# Fitting a helical minibinder to PrtN

The starting design is an 88-residue minibinder that rests its first and third helices against the pyocin activator protein PrtN from Gammaproteobacteria. All structures and binding effects described here are computed predictions, with no experimental measurement behind them.

Target sequence: MKKKQENTVTMTHHILLAQFSNRLLIPVEELAESYLGIAVNTAKRKAKSNELPFPCFKMGMSQKSPYVVHLVELVKYIDKRTNEARGLWNEYQYR

Starting binder sequence: SEEEAEVKALNKRDEASAGIVWFVNENASKMSKEAKLSKLKGALPELQEVLKEMKQEKHLTDEDKQGLRNLKMIVEAVELQIKLIAAQ

Predicted complex (target, then binder):
């Protein structure tokens, strides 16, 4: 079994911490345009219907509580998208 | 009914403890590592106890069941936050 670096803080993790002021729970509203390319209200609707590409949950039981994403899940999402893009880029380099 | 009153009390305890977690999250850049850990480690046992008690309720509404799922995720998130902050 190959050892992975899952316990090592990556460059992506550090960049996201800086961007989000060291918060580990990020409101979906803050991710909508920059990371998902959709309107804020669309992102909130998709969070409620579990249609976003990462797990999200409400803080507390109030209906007014925001849906949030743990920073670790956002890191995973970005790394997944980066790996997919690198794979495609590599295909074009070799035809 | 007695079950409804018990669930409402559990929801209030959940909300209060989750509020502490949210406070730490919103003020993370202004708090020391030790202060963040102290608050989270203080809140975690209450969240775990509410989760345990909520799981024992026999007559949860669909809304309460969704709240239970959210509470499970909050507990897991706080456990992970403590590990990540402690490693800083």
């Amino acid at each position: 079994m190959k050892k992975k670096q899952e316990n090592t803080v990556t460059m992506t993790h550090h960049i996201l911490l800086a961007q989000f002021s060291n918060r580990l729970l990020i409101p979906v509203e803050e991710l909508a345009e920059s990371y998902l390319g959709i309107a804020v209200n669309t992102a909130k609707r998709k969070a409620k219907s579990n249609e976003l590409p990462f797990p999200c949950f409400k803080m507390g039981m109030s209906q007014k509580s925001p849906y949030v994403v743990h920073l670790v899940e956002l890191v995973k999402y970005i790394d997944k998208r980066t790996n997919e893009a690198r794979g495609l880029w590599n295909e074009y380099q070799y035809r | 009914s007695e079950e409804e009153a018990e669930v409402k009390a559990l929801n209030k305890r959940d909300e209060a403890s989750a509020g502490i977690v949210w406070f730490v999250n919103e003020n993370a850049s202004k708090m020391s590592k030790e202060a963040k850990l102290s608050k989270l480690k203080g809140a975690l046992p209450e969240l775990q106890e509410v989760l345990k008690e909520m799981k024992q309720e026999k007559h949860l509404t669909d809304e309460d069941k969704q709240g239970l799922r959210n509470l499970k995720m909050i507990v897991e998130a706080v456990e992970l936050q403590i590990k990540l902050i402690a490693a800083q």

On binder helix 1, Val21 and Trp22 lie against target Met59, Asn25 hydrogen-bonds to the backbone of target Leu24 and Leu25, and Ala28 and Ser29 meet the target loop at Asn22 and Ser21. On helix 3, Met73 and Ile74 cover target Phe57, Leu80 touches target His70 and Val72, and Gln81 and Ile85 reach target Leu24.

Each variant mutates the running best, which at first is this design. Mutations are always in the binder.

## 1. What do Gln81His and Leu84Trp do together?

Both sit on helix 3, where Gln81 contacts target Leu24 and Leu84 only grazes target His70 and Val72. The pair is predicted to be neutral and is not kept. His81 still meets target Leu24, Trp84 reaches target His13, and binder Glu15 picks up target Met61. Extra contacts alone evidently do not guarantee a better design.

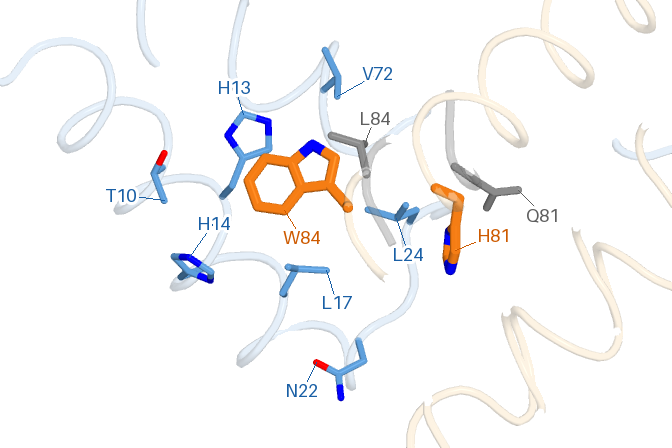
Leu84Trp and Gln81His near target His13, Leu24 and Val72, with old side chains in gray, new ones in orange and target residues in blue. In every panel, a dashed line is a polar contact in that particular model; the discussion ignores those that don't recur across predictions.

## 2. How does Ala28Arg fare?

Ala28, on helix 1, sets its methyl group against target Asn22. The mutation is predicted to be strongly deleterious, so the starting design stays. The variant cannot be placed reliably on the target, leaving no contacts to interpret. A long, positive side chain may be hard to fit beside a target loop that carries Arg23.

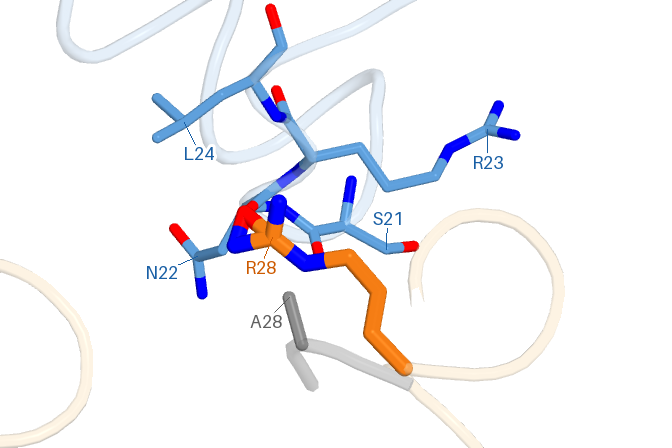
Ala28Arg beside target Ser21, Asn22, Arg23 and Leu24.

## 3. What about Ala28Asn?

The same alanine next to target Asn22 now becomes a modest, uncharged amide. This too is predicted to be strongly deleterious and is dropped, again without a dependable pose. Charge cannot explain both results, which suggests that the site has little room for more than a methyl group.

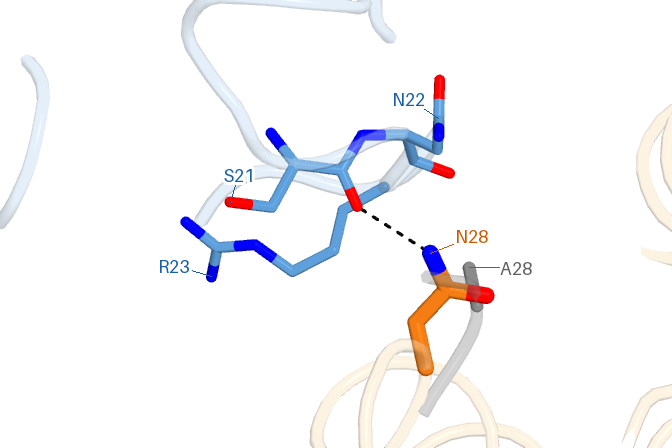
Ala28Asn with target Ser21, Asn22 and Arg23.

## 4. What follows from Leu80Ala?

Leu80, on helix 3, leans on target His70 and Val72. Shortening it is predicted to be neutral, and leucine stays. Ala80 retains only a glancing contact with target His70, so the leucine's packing probably contributes little.

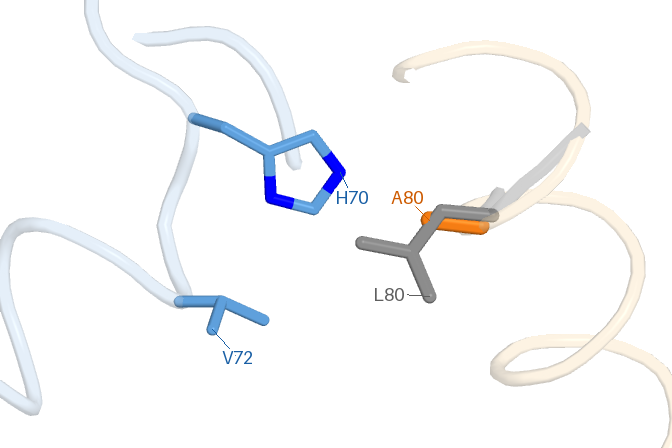
Leu80Ala opposite target His70 and Val72.

## 5. How do Val21Glu and Glu63Arg combine?

Val21, on helix 1, touches target Met59, while Glu63, on helix 3, has no consistent partner. The prediction is strongly deleterious, and neither mutation is kept. No trustworthy pose emerges. Placing a carboxylate against a nonpolar methionine is a plausible cause, but the charge reversal at binder position 63 could also contribute.

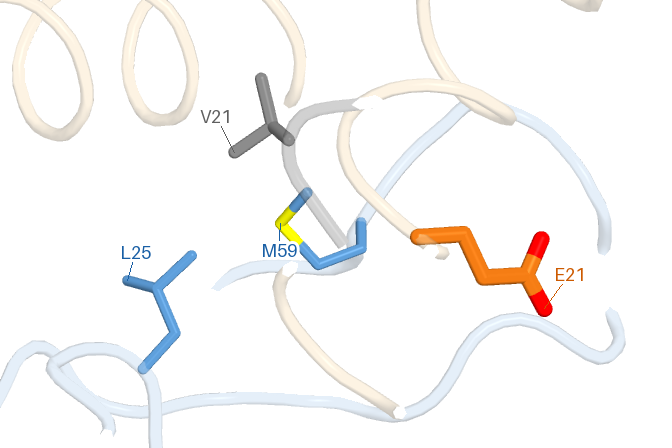
Val21Glu, overlaid on the earlier design's pose, near target Leu25 and Met59.

## 6. What does Glu15Asp change?

Glu15, on helix 1, makes no lasting contact with the target. Removing one methylene is predicted to be beneficial, and this variant becomes the running best. Asp15 lies against target Gly60 and Met61 and hydrogen-bonds to the latter's backbone, while binder Ala18 gains contact with target Met59. Since the charge is unchanged, the likely reason is geometry: the shorter, less flexible side chain holds its carboxylate where the backbone can meet it.

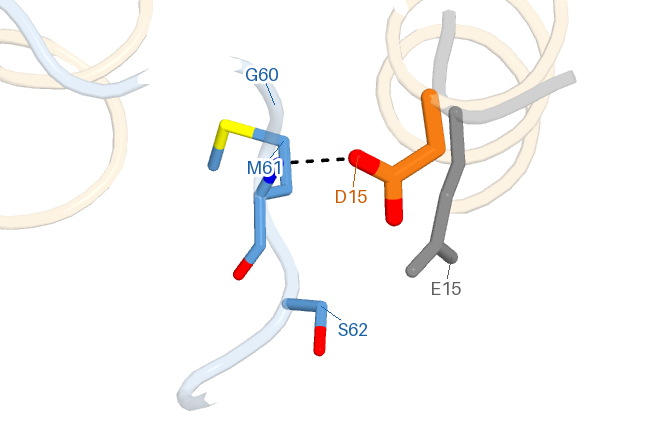
Glu15Asp alongside target Gly60, Met61 and Ser62.

## 7. Does Val21Ile make a difference?

Val21 rests on target Met59, and isoleucine offers similar branched, nonpolar chemistry with one more carbon. The swap is predicted to be deleterious, so valine remains. Ile21 touches the same methionine, and the contacts do not explain the loss. The space may simply suit valine's size better.

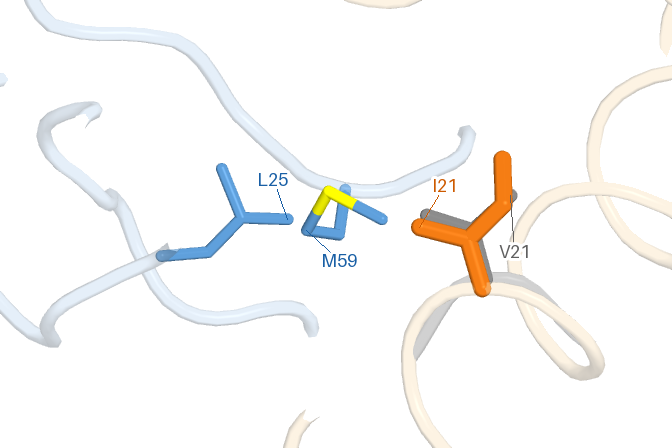
Val21Ile next to target Leu25 and Met59.

## 8. What happens with Trp22Phe?

In the running best, Trp22 of helix 1 spans target Pro27, Met59, Pro66 and Val68. Phenylalanine is predicted to be strongly deleterious and is set aside. The variant has no well-defined position on the target. Tryptophan's double ring probably fills this broad nonpolar patch in a way a single ring cannot.

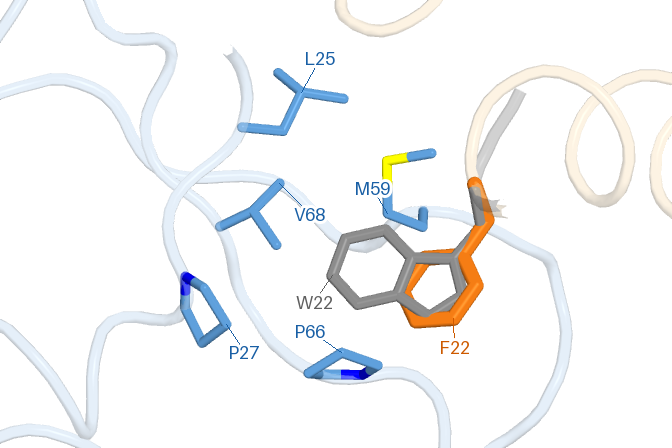
Trp22Phe among target Leu25, Pro27, Met59, Pro66 and Val68.

## 9. How does Gln81Met compare?

Gln81, on helix 3, now contacts target Leu24, Leu25 and His70. Methionine is predicted to be beneficial and joins Asp15 in the running best. Met81 keeps the two target leucines but not the histidine, and binder Asp15 loses touch with target Gly60. A flexible nonpolar chain likely suits the leucines better than a polar amide, which also fits the lack of gain when histidine appears here in variant 1.

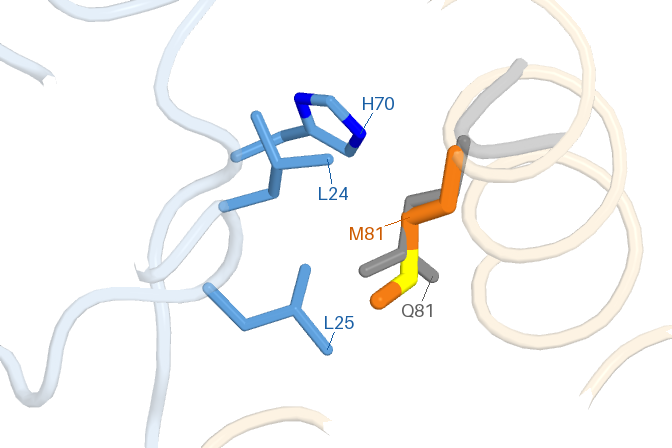
Gln81Met with target Leu24, Leu25 and His70.

## 10. What comes of pairing Asp14Phe with Asn70Asp?

Asp14, on helix 1, just brushes target Gly60 and Met61. Asn70, on helix 3, touches target Phe57 and Lys58 and hydrogen-bonds to the lysine's backbone. Together the mutations are predicted to be beneficial, and both enter the running best.

Phe14 settles against target Gly60 and Met61, Asp70 preserves the asparagine's contacts, and binder Glu63 now reaches target Met61. The ring may cover the loop better, and the new negative charge may suit the nearby lysine, but the two effects cannot be separated here.

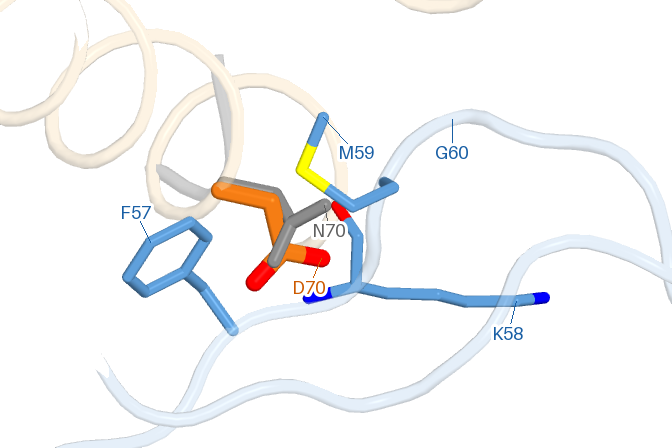
Asn70Asp beside target Phe57, Lys58, Met59 and Gly60.

## 11. What is the effect of Ala77Val with Lys83Tyr?

On helix 3, Ala77 sits against target Phe57, and Lys83 has no regular target contact. This combination is predicted to be strongly deleterious and is discarded. Val77 touches target His70 as well as Phe57, Tyr83 finds no steady partner, and binder Met73 loses a contact with target Pro55. Crowding at position 77 is a reasonable guess, although neither mutation is tested alone.

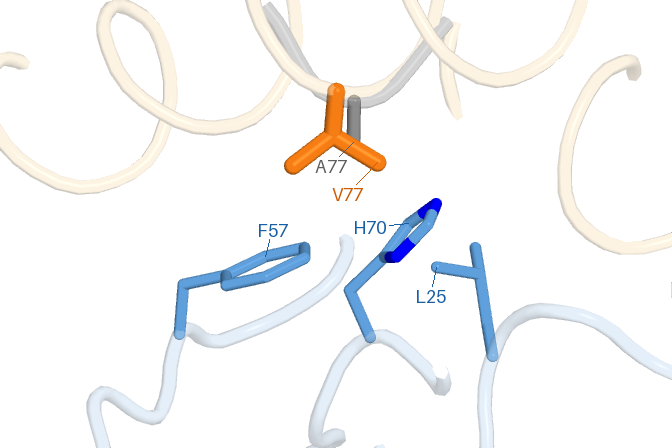
Ala77Val amid target Leu25, Phe57 and His70.

## 12. How does Ala28Arg behave in the current running best?

Ala28 still touches target Asn22, but the binder has changed elsewhere since variant 2. Arginine is again predicted to be deleterious, though less severely, and alanine stays. This time there is a pose to read: Arg28 hydrogen-bonds to the backbone of target Ser21 and lies against target Arg23, which binder Asn25 no longer touches. Repulsion between the arginines and disturbed packing probably outweigh the new bond.

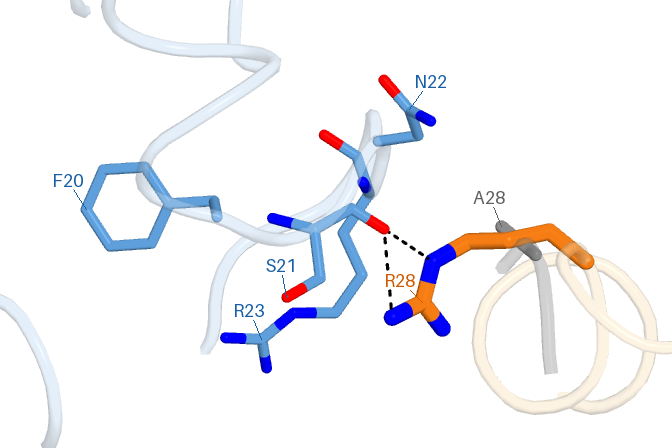
Ala28Arg near target Phe20, Ser21, Asn22 and Arg23.

## 13. What does Asp15Asn do?

Asp15 contacts target Met61 and hydrogen-bonds to its backbone. The uncharged amide is predicted to be neutral, so aspartate is retained. Asn15 makes both interactions, suggesting that length and hydrogen bonding matter more here than charge. Binder Met73 again loses target Pro55, so that loss alone is unlikely to explain variant 11.

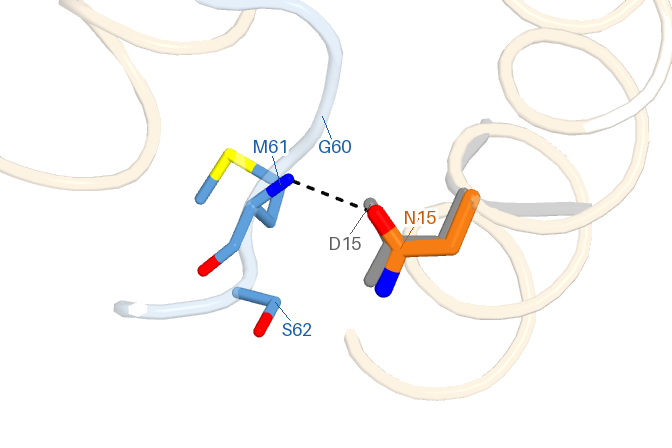
Asp15Asn by target Gly60, Met61 and Ser62.

## 14. Where does Asn11Tyr lead?

Asn11, on helix 1, touches target Met61. A neutral effect is predicted, leaving the running best unchanged. Tyr11 meets the same methionine, while binder Glu63 loses contact with it. The position appears to accept a large ring without profiting from it.

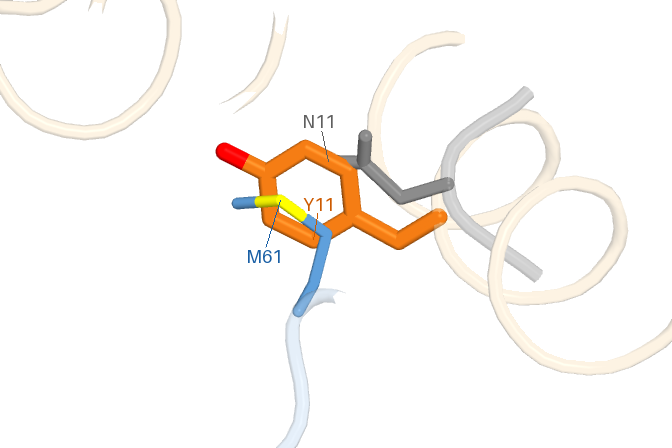
Asn11Tyr next to target Met61.

## 15. How is Ser29Asp received?

In the running best, Ser29 of helix 1 only skims target Ser21 and Asn22. Aspartate is predicted to be neutral and is not carried forward. Asp29 makes firmer contact with target Ser21, but this meeting of polar groups may offer little over their contact with water.

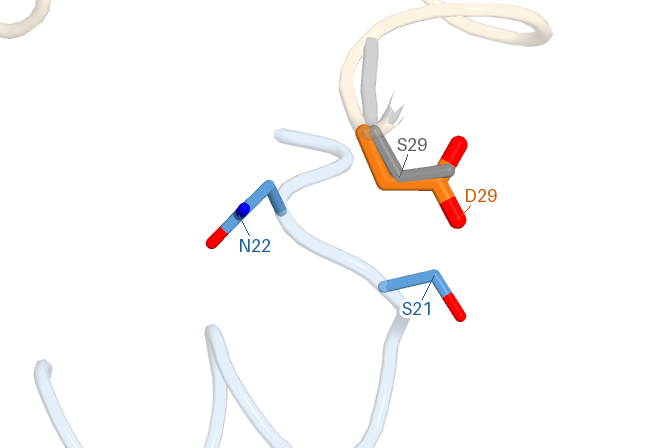
Ser29Asp beside target Ser21 and Asn22.

## 16. What results from Asp15Gly?

Asp15 lies on target Met61 and bonds to its backbone, and this mutation removes the side chain. It is predicted to be deleterious, so aspartate remains. Gly15 has no stable contact with the target. Alongside the glutamate and asparagine results, this points to the value of a short hydrogen-bonding side chain, though glycine may also loosen the helix.

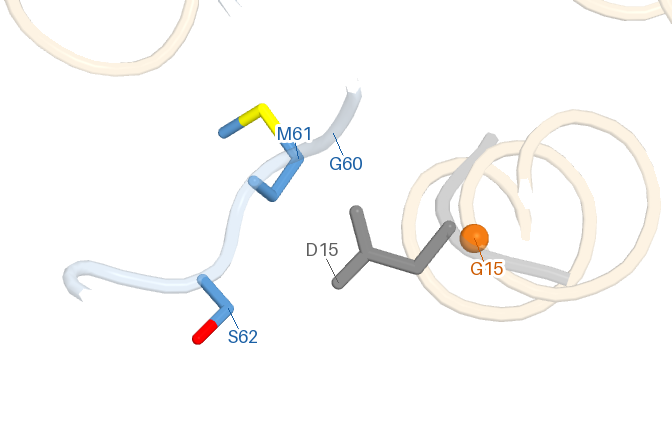
Asp15Gly with target Gly60, Met61 and Ser62.

## 17. Does Leu51Arg alter the picture?

Leu51 belongs to helix 2 and has no persistent target contact. The mutation is predicted to be neutral and is not adopted. Arg51 likewise stays off the target, which probably explains the result, although binder Met73 loses its contact with target Pro55.

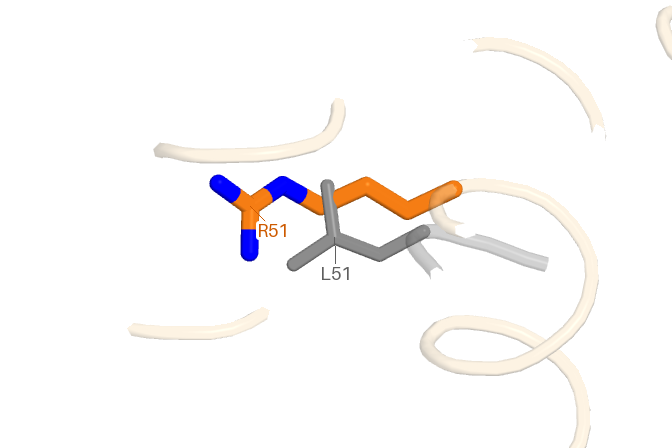
Leu51Arg, with no target residue near enough to be drawn.

## 18. What does Phe14Tyr bring?

Phe14, on helix 1, covers target Gly60 and Met61. Adding a hydroxyl is predicted to be neutral, and phenylalanine stays. Tyr14 covers the same residues, so either ring seems to serve. Binder Glu63 loses target Met61 and binder Asp70 loses its hydrogen bond to target Lys58, suggesting that neither interaction is essential.

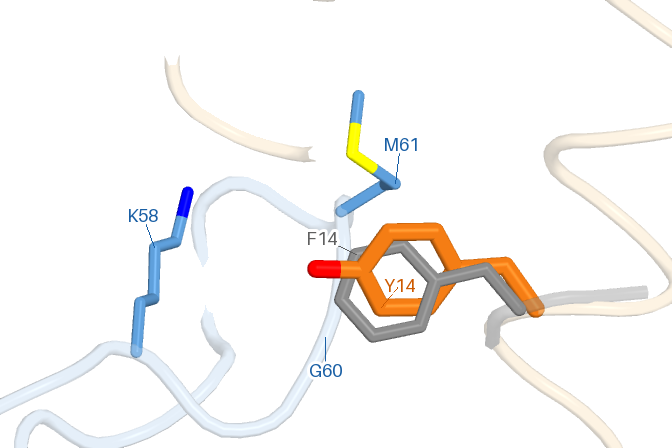
Phe14Tyr near target Lys58, Gly60 and Met61.

## The overall best design

Variant 10 is the overall best, carrying Asp14Phe, Glu15Asp, Asn70Asp and Gln81Met. Relative to the start, this set is predicted to be strongly beneficial, and the interface is modelled with confidence.

Final binder sequence: SEEEAEVKALNKRFDASAGIVWFVNENASKMSKEAKLSKLKGALPELQEVLKEMKQEKHLTDEDKQGLRDLKMIVEAVELMIKLIAAQ

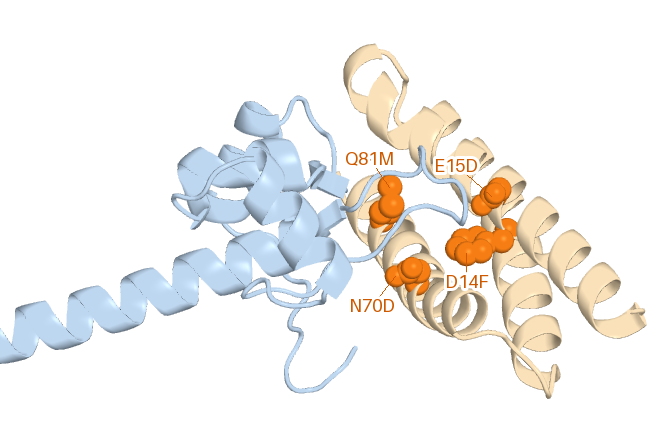
The whole final complex, with the target in pale blue, the binder in pale orange and side chains that differ from the start as orange spheres.

## What PrtN wants from a binder

The predictions favor close coverage of the target loop from Phe57 to Met61 and its nonpolar neighbors. On binder helix 1, that means tryptophan at 22, compact valine at 21, and aspartate or asparagine at 15 to hydrogen-bond with the target Met61 backbone. An aromatic ring fits at 14, though its predicted benefit is seen only together with Asp70. Binder Asn25 bonds to the backbone of target Leu24 and Leu25, and binder Glu26 forms a salt bridge with target Arg23, but neither is tested by mutation.

On helix 3, the predictions favor a flexible nonpolar residue at 81, against target Leu24 and Leu25. The best design also surrounds target Phe57 with binder Asp70, Met73, Ile74 and Ala77. Binder positions 11, 29, 51 and 80 tolerate the mutations tried without improving.

The predictions argue against shrinking Trp22, enlarging Val21 or Ala28, and removing the side chain at 15. More tentatively, they discourage a charge at 21, added bulk at 77 and a positive group beside target Arg23.